# Editing a nanobody against an EthD family reductase

The target was an EthD family reductase from Chloroflexota: MSQFMVKFMILFAQPDQQDEFENIYNDFFALVERMPDITRRQVIDILGSPVGETGLFRILEVYFEDRPTMEAALRTKAGQEAGAELRRFKPGTFEMVFADVYEEEGGATADPKQTGS

The starting nanobody, numbered sequentially along its chain: QVQLVESGGGLVQPGGSLRLSCAASGFTSDYYSMGWFRQDPGKEREFVAALAALIGLTAYADSVKGRFTISRDNAKNTLYLQMNNPKPEDTAVYYCARTRTYNGRYDPEDFDYWGQGTQVTVSS

The two are predicted to dock like this:
Amino acid sequence: MSQFMVKFMILFAQPDQQDEFENIYNDFFALVERMPDITRRQVIDILGSPVGETGLFRILEVYFEDRPTMEAALRTKAGQEAGAELRRFKPGTFEMVFADVYEEEGGATADPKQTGS
Amino acid sequence: QVQLVESGGGLVQPGGSLRLSCAASGFTSDYYSMGWFRQDPGKEREFVAALAALIGLTAYADSVKGRFTISRDNAKNTLYLQMNNPKPEDTAVYYCARTRTYNGRYDPEDFDYWGQGTQVTVSS
């Protein structure tokens, strides 16, 4: 069965000063945690790139059941304050997008040991 | 089809006021950031103001802060630019545009649809 969700994503570039970045990020994330109806959150720290360096540092993904739910959460006081906190990051060092998500059934690789009966 | 139609331009006296409108059709703007840009004859397009999708953050070029206000009426699917205390250097063609992204830096190349523009002339 297919599953539909929505999310907002924030892609962060490598910061000039990581301690300054983390202070702002912690304040921002605390506000995101107060938003209602989040179904899933993922903080993705980038391991690297097969072609060497990458400009990506961190990705935050915040999931909701559907578009009206995400819209309502962003309109709450916590959502508006989280959005305003984005101005503390240096312009051009993050990108925020909204996305539909489709997750297809059967995405896992089959376990070979379960096929030997 | 996506359309952006600016209106409300014209001649205005220094120190007066003028309100530009941008009527959007073919999309509902909940997930798009919207912006106003302007272009003088012989120059490149210049950022004026923007309103981020859903989160509602506004941004202004330093040259217009405190004088211009961007807003949106979601029921009318219309973006506005209120121009108070205009100066002769604000004379330009004003364009409305949209983008799917918000990164705090409003580069024209990030905007995918543009209106045809409306002329604003501030008398000298």
């Amino acid at each position: 069965m297919s599953q539909f969700m929505v999310k907002f994503m924030i892609l962060f570039a490598q910061p000039d000063q990581q301690d300054e970045f983390e202070n702002i990020y912690n304040d921002f994330f605390a506000l995101v945690e107060r938003m209602p109806d989040i179904t899933r959150r993922q903080v993705i720290d980038i391991l690297g790139s097969p072609v060497g360096e990458t400009g990506l540092f961190r990705i935050l993904e915040v999931y909701f059941e559907d578009r009206p739910t995400m819209e309502a959460a962003l309109r709450t006081k916590a959502g508006q304050e989280a959005g305003a906190e984005l101005r503390r990051f240096k312009p051009g060092t993050f990108e925020m997008v909204f996305a539909d998500v489709y997750e297809e059934e059967g995405g896992a690789t089959a376990d070979p040991k379960q096929t030997g009966s | 089809q996506v359309q952006l139609v600016e209106s409300g331009g014209g001649l205005v006296q220094p120190g007066g006021s003028l309100r530009l409108s941008c009527a959007a059709s073919g999309f509902t703007s909940d997930y798009y950031s919207m912006g106003w840009f302007r272009q003088d004859p012989g120059k490149e397009r210049e950022f004026v103001a923007a309103l981020a999708a859903l989160i509602g953050l506004t941004a202004y070029a330093d040259s217009v802060k405190g004088r211009f206000t961007i807003s949106r009426d979601n029921a009318k699917n219309t973006l506005y630019l209120q121009m108070n205390n205009p100066k002769p250097e604000d004379t330009a063609v004003y364009y409305c545009a949209r983008t799917r992204t918000y990164n705090g830096r409003y580069d024209p190349e990030d905007f995918d649809y543009w209106g045809q523009g409306t002329q604003v002339t501030v008398s000298s």

All structures and effects on binding described here were computed predictions, not measurements.

## Round 1: positions 103 and 104

Two binder edits came together in CDR3: asparagine 103 to tyrosine and glycine 104 to serine. Asn103 had a backbone-to-backbone hydrogen bond with target Gly92, and Gly104 grazed target Pro91 and Phe94.

Taken on its own, this pair was predicted to disfavor binding, so the starting design remained the incumbent. No reliable pose emerged. Either larger side chain may have disturbed the loop.

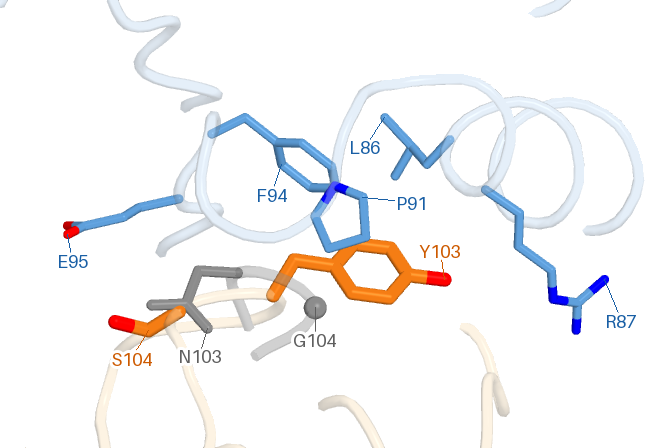
Asparagine 103 to tyrosine and glycine 104 to serine near target Pro91, Phe94 and Glu95, with old side chains gray, new ones orange and target residues blue. The close-ups each come from a single predicted structure, whose polar contacts are dashed; the text goes by what most predictions agree on, which may be fewer bonds.

## Round 2: positions 31 and 55

The edits were tyrosine 31 to leucine in CDR1 and isoleucine 55 to valine in CDR2. Tyr31 had rested against target Arg67, Met70, Glu71 and Phe98, hydrogen-bonding to Glu71. Ile55 had touched target Gly83 and Met96.

The predicted binding verdict was steady, and the incumbent stayed. Leu31 kept only target Arg67 and Val55 only target Gly83, while binder Arg105 gained target Pro91. The contacts did not explain why these losses cost so little.

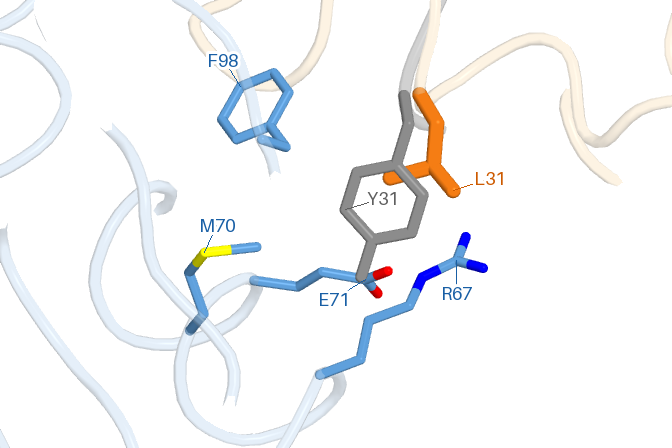
Tyrosine 31 to leucine beside target Arg67, Met70, Glu71 and Phe98.

## Round 3: position 31

Changing tyrosine 31 to phenylalanine removed the hydroxyl from the ring that lay against target Arg67, Met70, Glu71 and Phe98.

Predicted binding moved upward, making this the incumbent. Phe31 kept that packing without the hydrogen bond to target Glu71. Burying a hydroxyl means stripping away its water, which the bond may not have repaid.

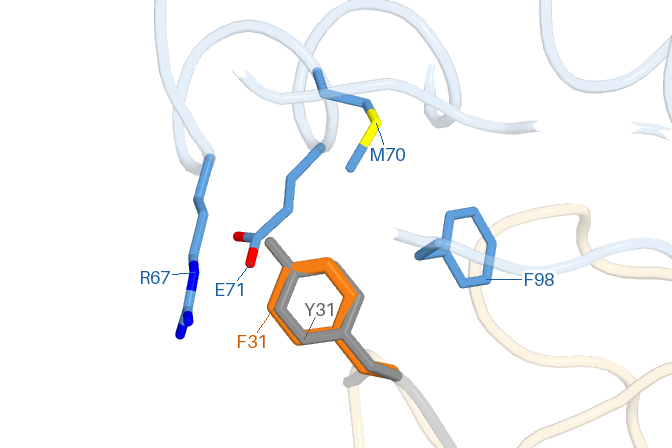
Tyrosine 31 to phenylalanine beside target Arg67, Met70, Glu71 and Phe98.

## Round 4: positions 56 and 100

This round combined glycine 56 to proline in CDR2 with arginine 100 to lysine in CDR3. Gly56 had brushed target Gln80, and Arg100 target Met96 and Val97.

The pair appeared to favor binding in the model, and both edits were carried forward. Pro56 settled against Gln80, Gly83 and Ala84 on a target helix. Lys100 remained peripheral, and binder Tyr102 lost target Leu86. Proline plausibly added surface and stiffened the loop, though this round could not separate the edits.

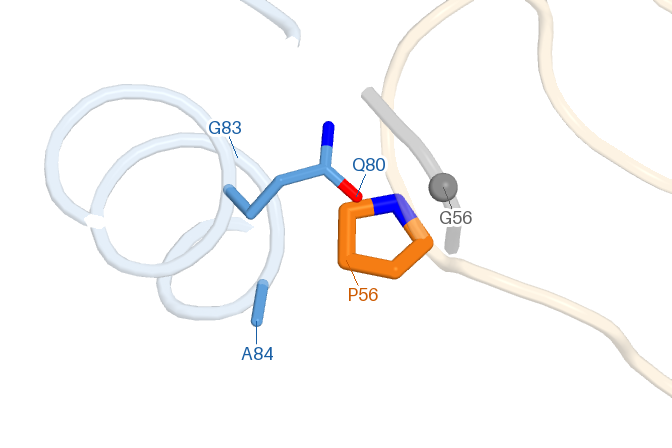
Glycine 56 to proline beside target Gln80, Gly83 and Ala84.

## Round 5: positions 54 and 103

Next came leucine 54 to arginine and asparagine 103 to phenylalanine. Leu54, in CDR2, had contacted target Glu71, Leu74 and Phe98, with a backbone hydrogen bond to target Gln80. Asn103 had bonded to target Gly92.

The computed verdict was sharply worsened binding, and the incumbent stayed. The model found no dependable pose. A charge in a partly hydrophobic site, or another ring at 103, could have been responsible.

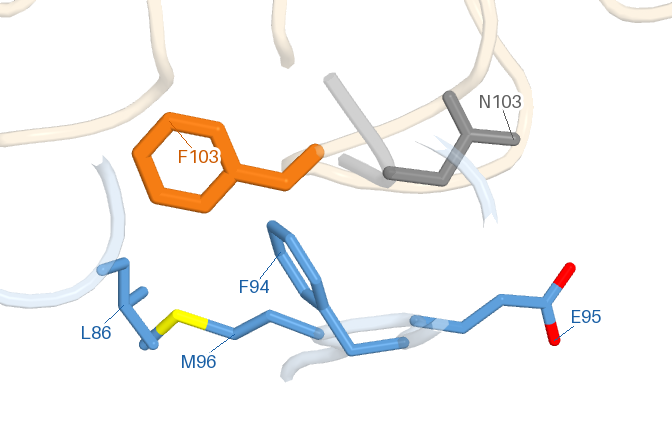
Asparagine 103 to phenylalanine, laid onto the incumbent's pose near target Leu86, Phe94, Glu95 and Met96.

## Round 6: positions 31 and 100

The edits were phenylalanine 31 to glycine and lysine 100 to methionine. Phe31 had covered target Arg67, Met70, Glu71 and Phe98, whereas Lys100 only skimmed target Met96 and Val97.

Predicted binding went steeply downward, and neither edit was kept. The pose became uncertain. Losing the well-packed ring seemed the likelier cause.

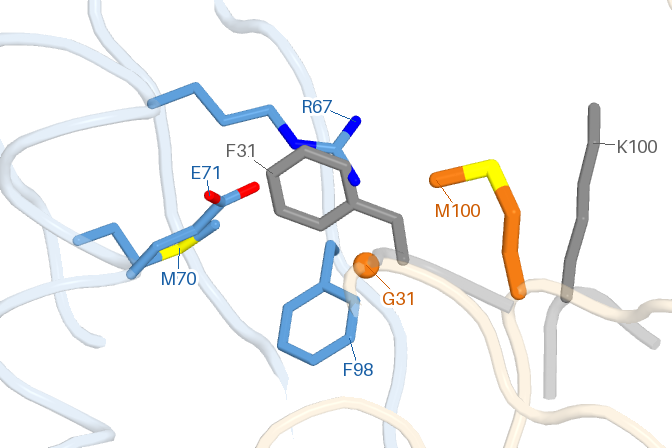
Phenylalanine 31 to glycine and lysine 100 to methionine, with target Arg67, Met70, Glu71 and Phe98.

## Round 7: positions 52 and 102

Alanine 52 to proline in CDR2 accompanied tyrosine 102 to phenylalanine in CDR3. Ala52 had no consistent target contact. Tyr102 had leaned on target Phe94 and hydrogen-bonded, backbone to backbone, with target Met96.

Together the edits were predicted to favor binding, and both entered the incumbent. Phe102 kept those interactions and regained target Leu86. Pro52 made no steady contact, but binder Leu54 reached target Arg75 and binder Leu57 reached target Leu86. A more hydrophobic ring, a reshaped CDR2, or both may have helped.

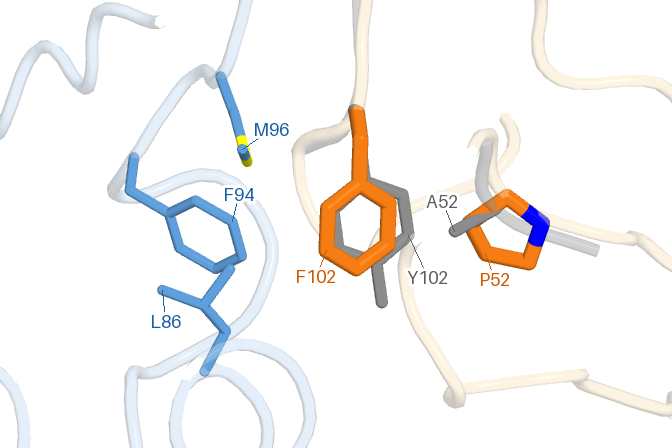
Tyrosine 102 to phenylalanine and alanine 52 to proline, with target Leu86, Phe94 and Met96.

## Round 8: position 56

The single edit, proline 56 to glycine, removed the ring resting on target Gln80, Gly83 and Ala84.

The modelled verdict was greatly worsened binding, so proline stayed. Gly56 only grazed target Gln80, while binder Leu54 lost target Arg75 and binder Leu57 lost target Leu86. This isolated proline's contribution and suggested that it also positioned its neighbors.

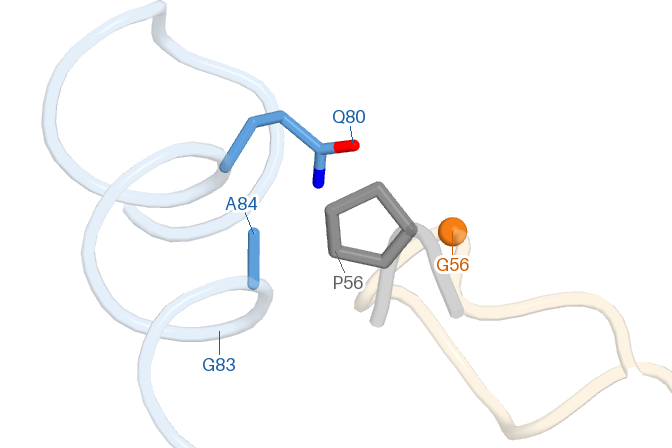
Proline 56 to glycine beside target Gln80, Gly83 and Ala84.

## Round 9: positions 102 and 105

Phenylalanine 102 to isoleucine came with arginine 105 to threonine, both in CDR3. Phe102 had packed against target Leu86 and Phe94, and Arg105 against target Pro91 and Gly92.

Expected binding moved downward, and the incumbent stayed. Ile102 kept the backbone bond but shifted its packing to target Met96 and Phe98. Thr105 held only target Pro91. Binder Thr101 lost target Val97, although binder Pro56 gained a backbone hydrogen bond to target Arg87. The shorter side chains probably covered this surface less well.

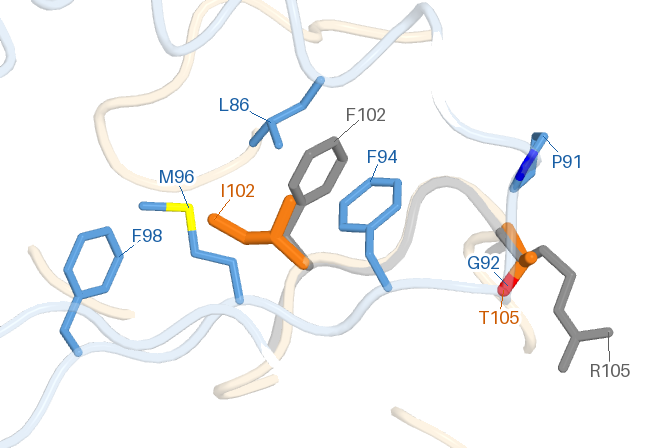
Phenylalanine 102 to isoleucine and arginine 105 to threonine near target Leu86, Pro91, Gly92, Phe94, Met96 and Phe98.

## Round 10: position 55

The edit was isoleucine 55 to tyrosine, where Ile55 had sat against target Gly83 and Met96.

Taken on its own, it was predicted to strongly disfavor binding and was dropped. No convincing pose remained. The space between the target's helix and strand was probably too tight for the ring.

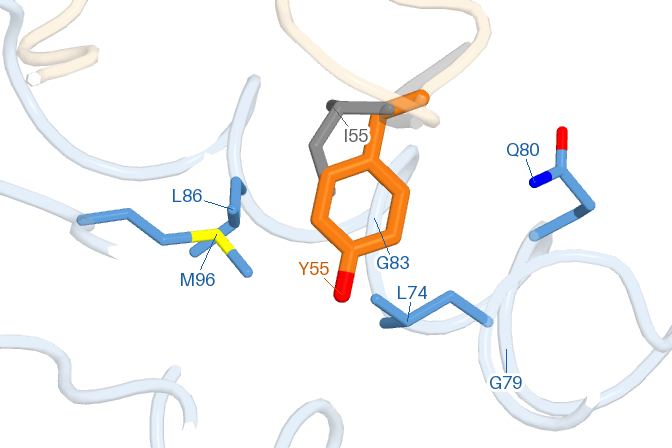
Isoleucine 55 to tyrosine among target Leu74, Gln80, Gly83, Leu86 and Met96.

## Round 11: positions 55 and 104

This round paired isoleucine 55 to arginine with glycine 104 to leucine. Ile55 had touched target Gly83 and Met96, and Gly104 had lain near target Pro91 and Phe94.

The predicted verdict was far weaker binding, leaving the incumbent unchanged. The nanobody could not be placed reliably. Either a buried charge at 55 or crowding at 104 might explain that.

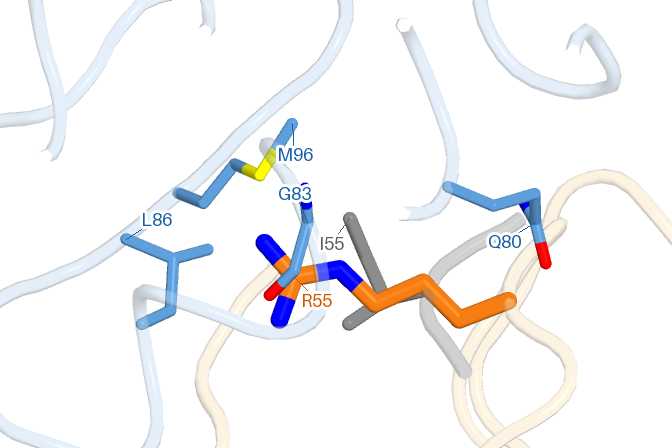
Isoleucine 55 to arginine, laid onto the incumbent's pose near target Gln80, Gly83, Leu86 and Met96.

## Round 12: positions 31 and 56

The edits were phenylalanine 31 to glutamate and proline 56 to glycine. In this incumbent, Phe31 touched target Arg67, Met70 and Phe98, and Pro56 touched target Gln80, Gly83 and Ala84.

Computed binding went far downward, and both were discarded. No trustworthy pose appeared. Removing proline had already been costly alone, so glutamate's share was unclear.

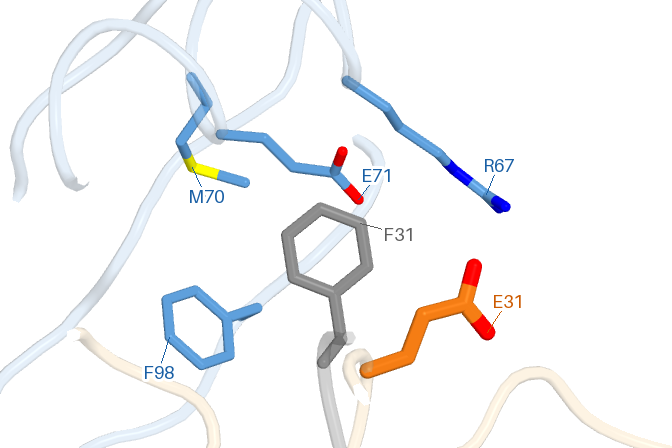
Phenylalanine 31 to glutamate, laid onto the incumbent's pose beside target Arg67, Met70, Glu71 and Phe98.

## Round 13: positions 54 and 102

Leucine 54 to phenylalanine accompanied phenylalanine 102 to lysine. Leu54 had nestled among target Glu71, Leu74, Arg75 and Phe98, and Phe102 against target Leu86 and Phe94.

The pair appeared to heavily disfavor binding in the model and was not kept. The pose was unresolved. Extra bulk at 54 or a charge against hydrophobic residues at 102 could each have hurt.

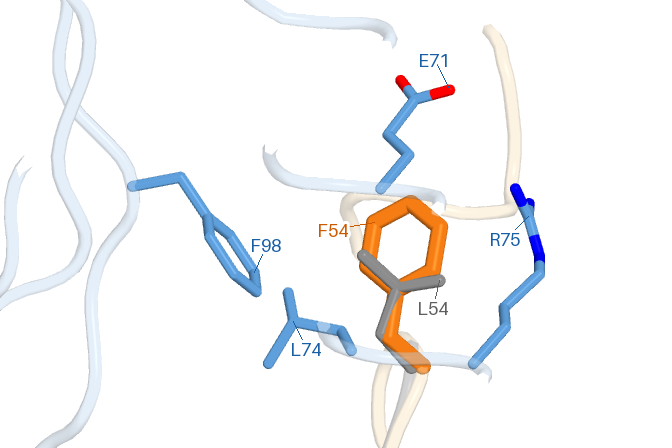
Leucine 54 to phenylalanine beside target Glu71, Leu74, Arg75 and Phe98.

## Round 14: positions 55 and 102

Next were isoleucine 55 to methionine and phenylalanine 102 to leucine. Ile55 had contacted target Gly83 and Met96, and Phe102 target Leu86 and Phe94.

The verdict on predicted binding was much worse, and the incumbent stayed. Met55 added target Leu74, and binder Pro56 gained a backbone bond to target Arg87. Leu102 kept its backbone bond but packed only on target Met96. As in round 9, losing the ring's contacts may have outweighed the gains, though methionine could also have contributed.

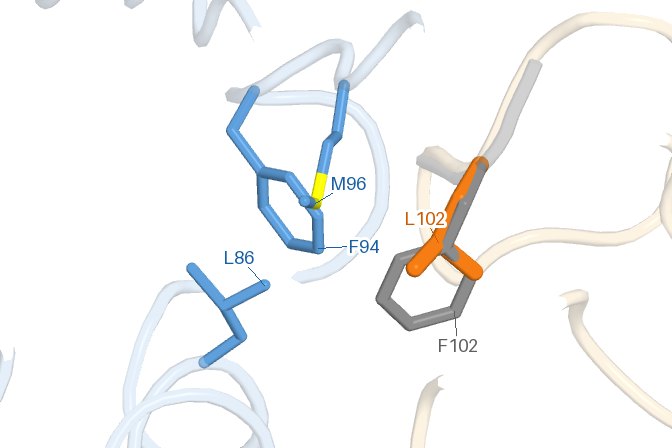
Phenylalanine 102 to leucine near target Leu86, Phe94 and Met96.

## Round 15: positions 31 and 56

Phenylalanine 31 to aspartate came with proline 56 to glycine. The old residues had rested, respectively, on target Arg67, Met70 and Phe98 and on target Gln80, Gly83 and Ala84.

Predicted binding fell steeply, and neither edit survived. Again no pose was dependable. An acid near target Glu71 may have compounded the loss of proline.

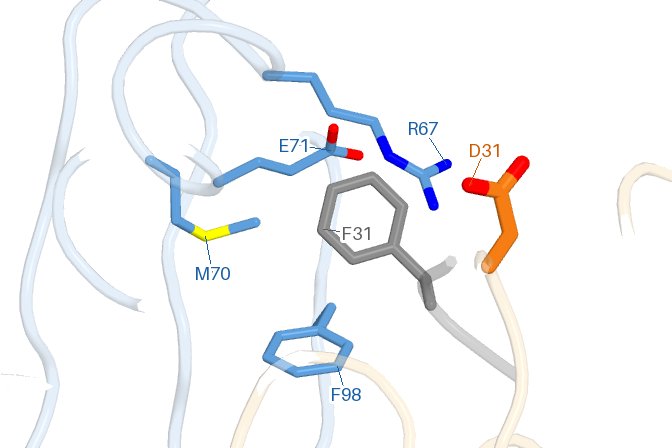
Phenylalanine 31 to aspartate beside target Arg67, Met70, Glu71 and Phe98.

## Round 16: positions 30 and 57

The edits were aspartate 30 to lysine in CDR1 and leucine 57 to tryptophan in CDR2. Asp30 had sat near the like-charged target Glu71, and Leu57 against target Ala84, Leu86 and Arg87.

Together they were predicted to strongly disfavor binding, so the incumbent stayed. No credible pose formed. Tryptophan's bulk may have masked any benefit from reversing the charge.

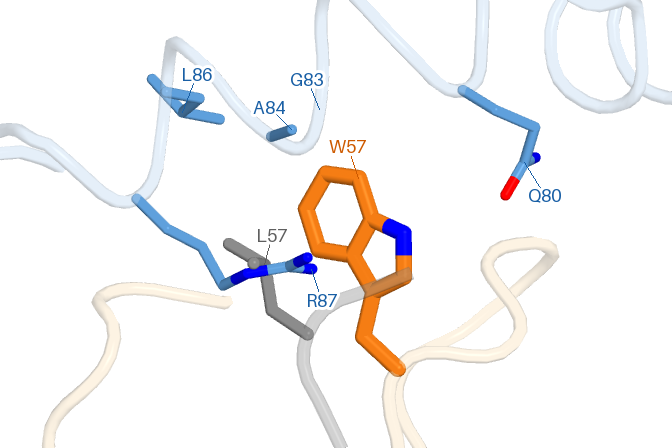
Leucine 57 to tryptophan near target Gly83, Ala84, Leu86 and Arg87.

## Round 17: position 103

The edit was asparagine 103 to isoleucine, at the residue whose backbone bonded to target Gly92.

The computed verdict was worsened binding, and asparagine stayed. Ile103 kept the bond and added packing on target Glu95. Binder Arg105 lost target Gly92 but hydrogen-bonded to the backbone of target Pro91. These contacts did not explain the decline, though asparagine may suit the loop's shape better than bulkier residues.

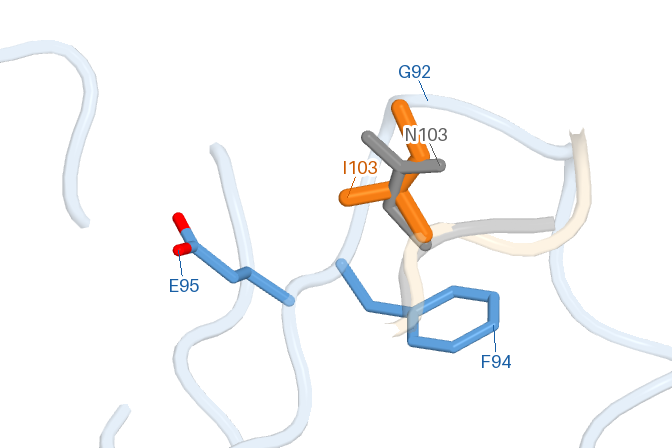
Asparagine 103 to isoleucine near target Gly92, Phe94 and Glu95.

## What the predictions favored

The best design came from round 7 and carried Phe31, Pro52, Pro56, Lys100 and Phe102. Its modelled interface was confident, and its predicted binding was far better than the start's.

Final sequence: QVQLVESGGGLVQPGGSLRLSCAASGFTSDFYSMGWFRQDPGKEREFVAALPALIPLTAYADSVKGRFTISRDNAKNTLYLQMNNPKPEDTAVYYCARTKTFNGRYDPEDFDYWGQGTQVTVSS

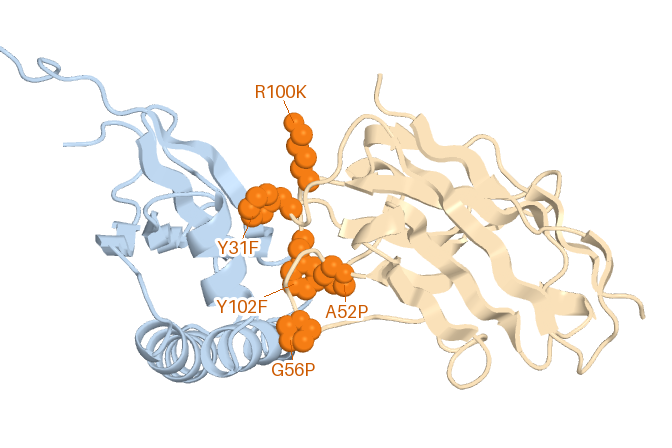
The final complex, with the target pale blue, the binder pale orange and side chains differing from the start as orange spheres.

The predictions favored phenylalanine at binder position 31, against target Arg67, Met70 and Phe98. Along the target's helices, they favored compact hydrophobic CDR2 residues: Leu54, isoleucine or perhaps valine at 55, Leu57, and especially Pro56. In CDR3, they favored an aromatic ring at 102 against target Leu86 and Phe94, backbone bonds from binder Phe102 and Asn103 to target Met96 and Gly92, and flanking packing from binder Thr101 and Arg105.

The clearest changes to avoid in the binder were glycine at 56, tyrosine at 55 and isoleucine at 103. Charges at 31, 54, 55 or 102, and extra bulk at 54, 57 or 104, also fared poorly in the predictions, but were tried only alongside other edits.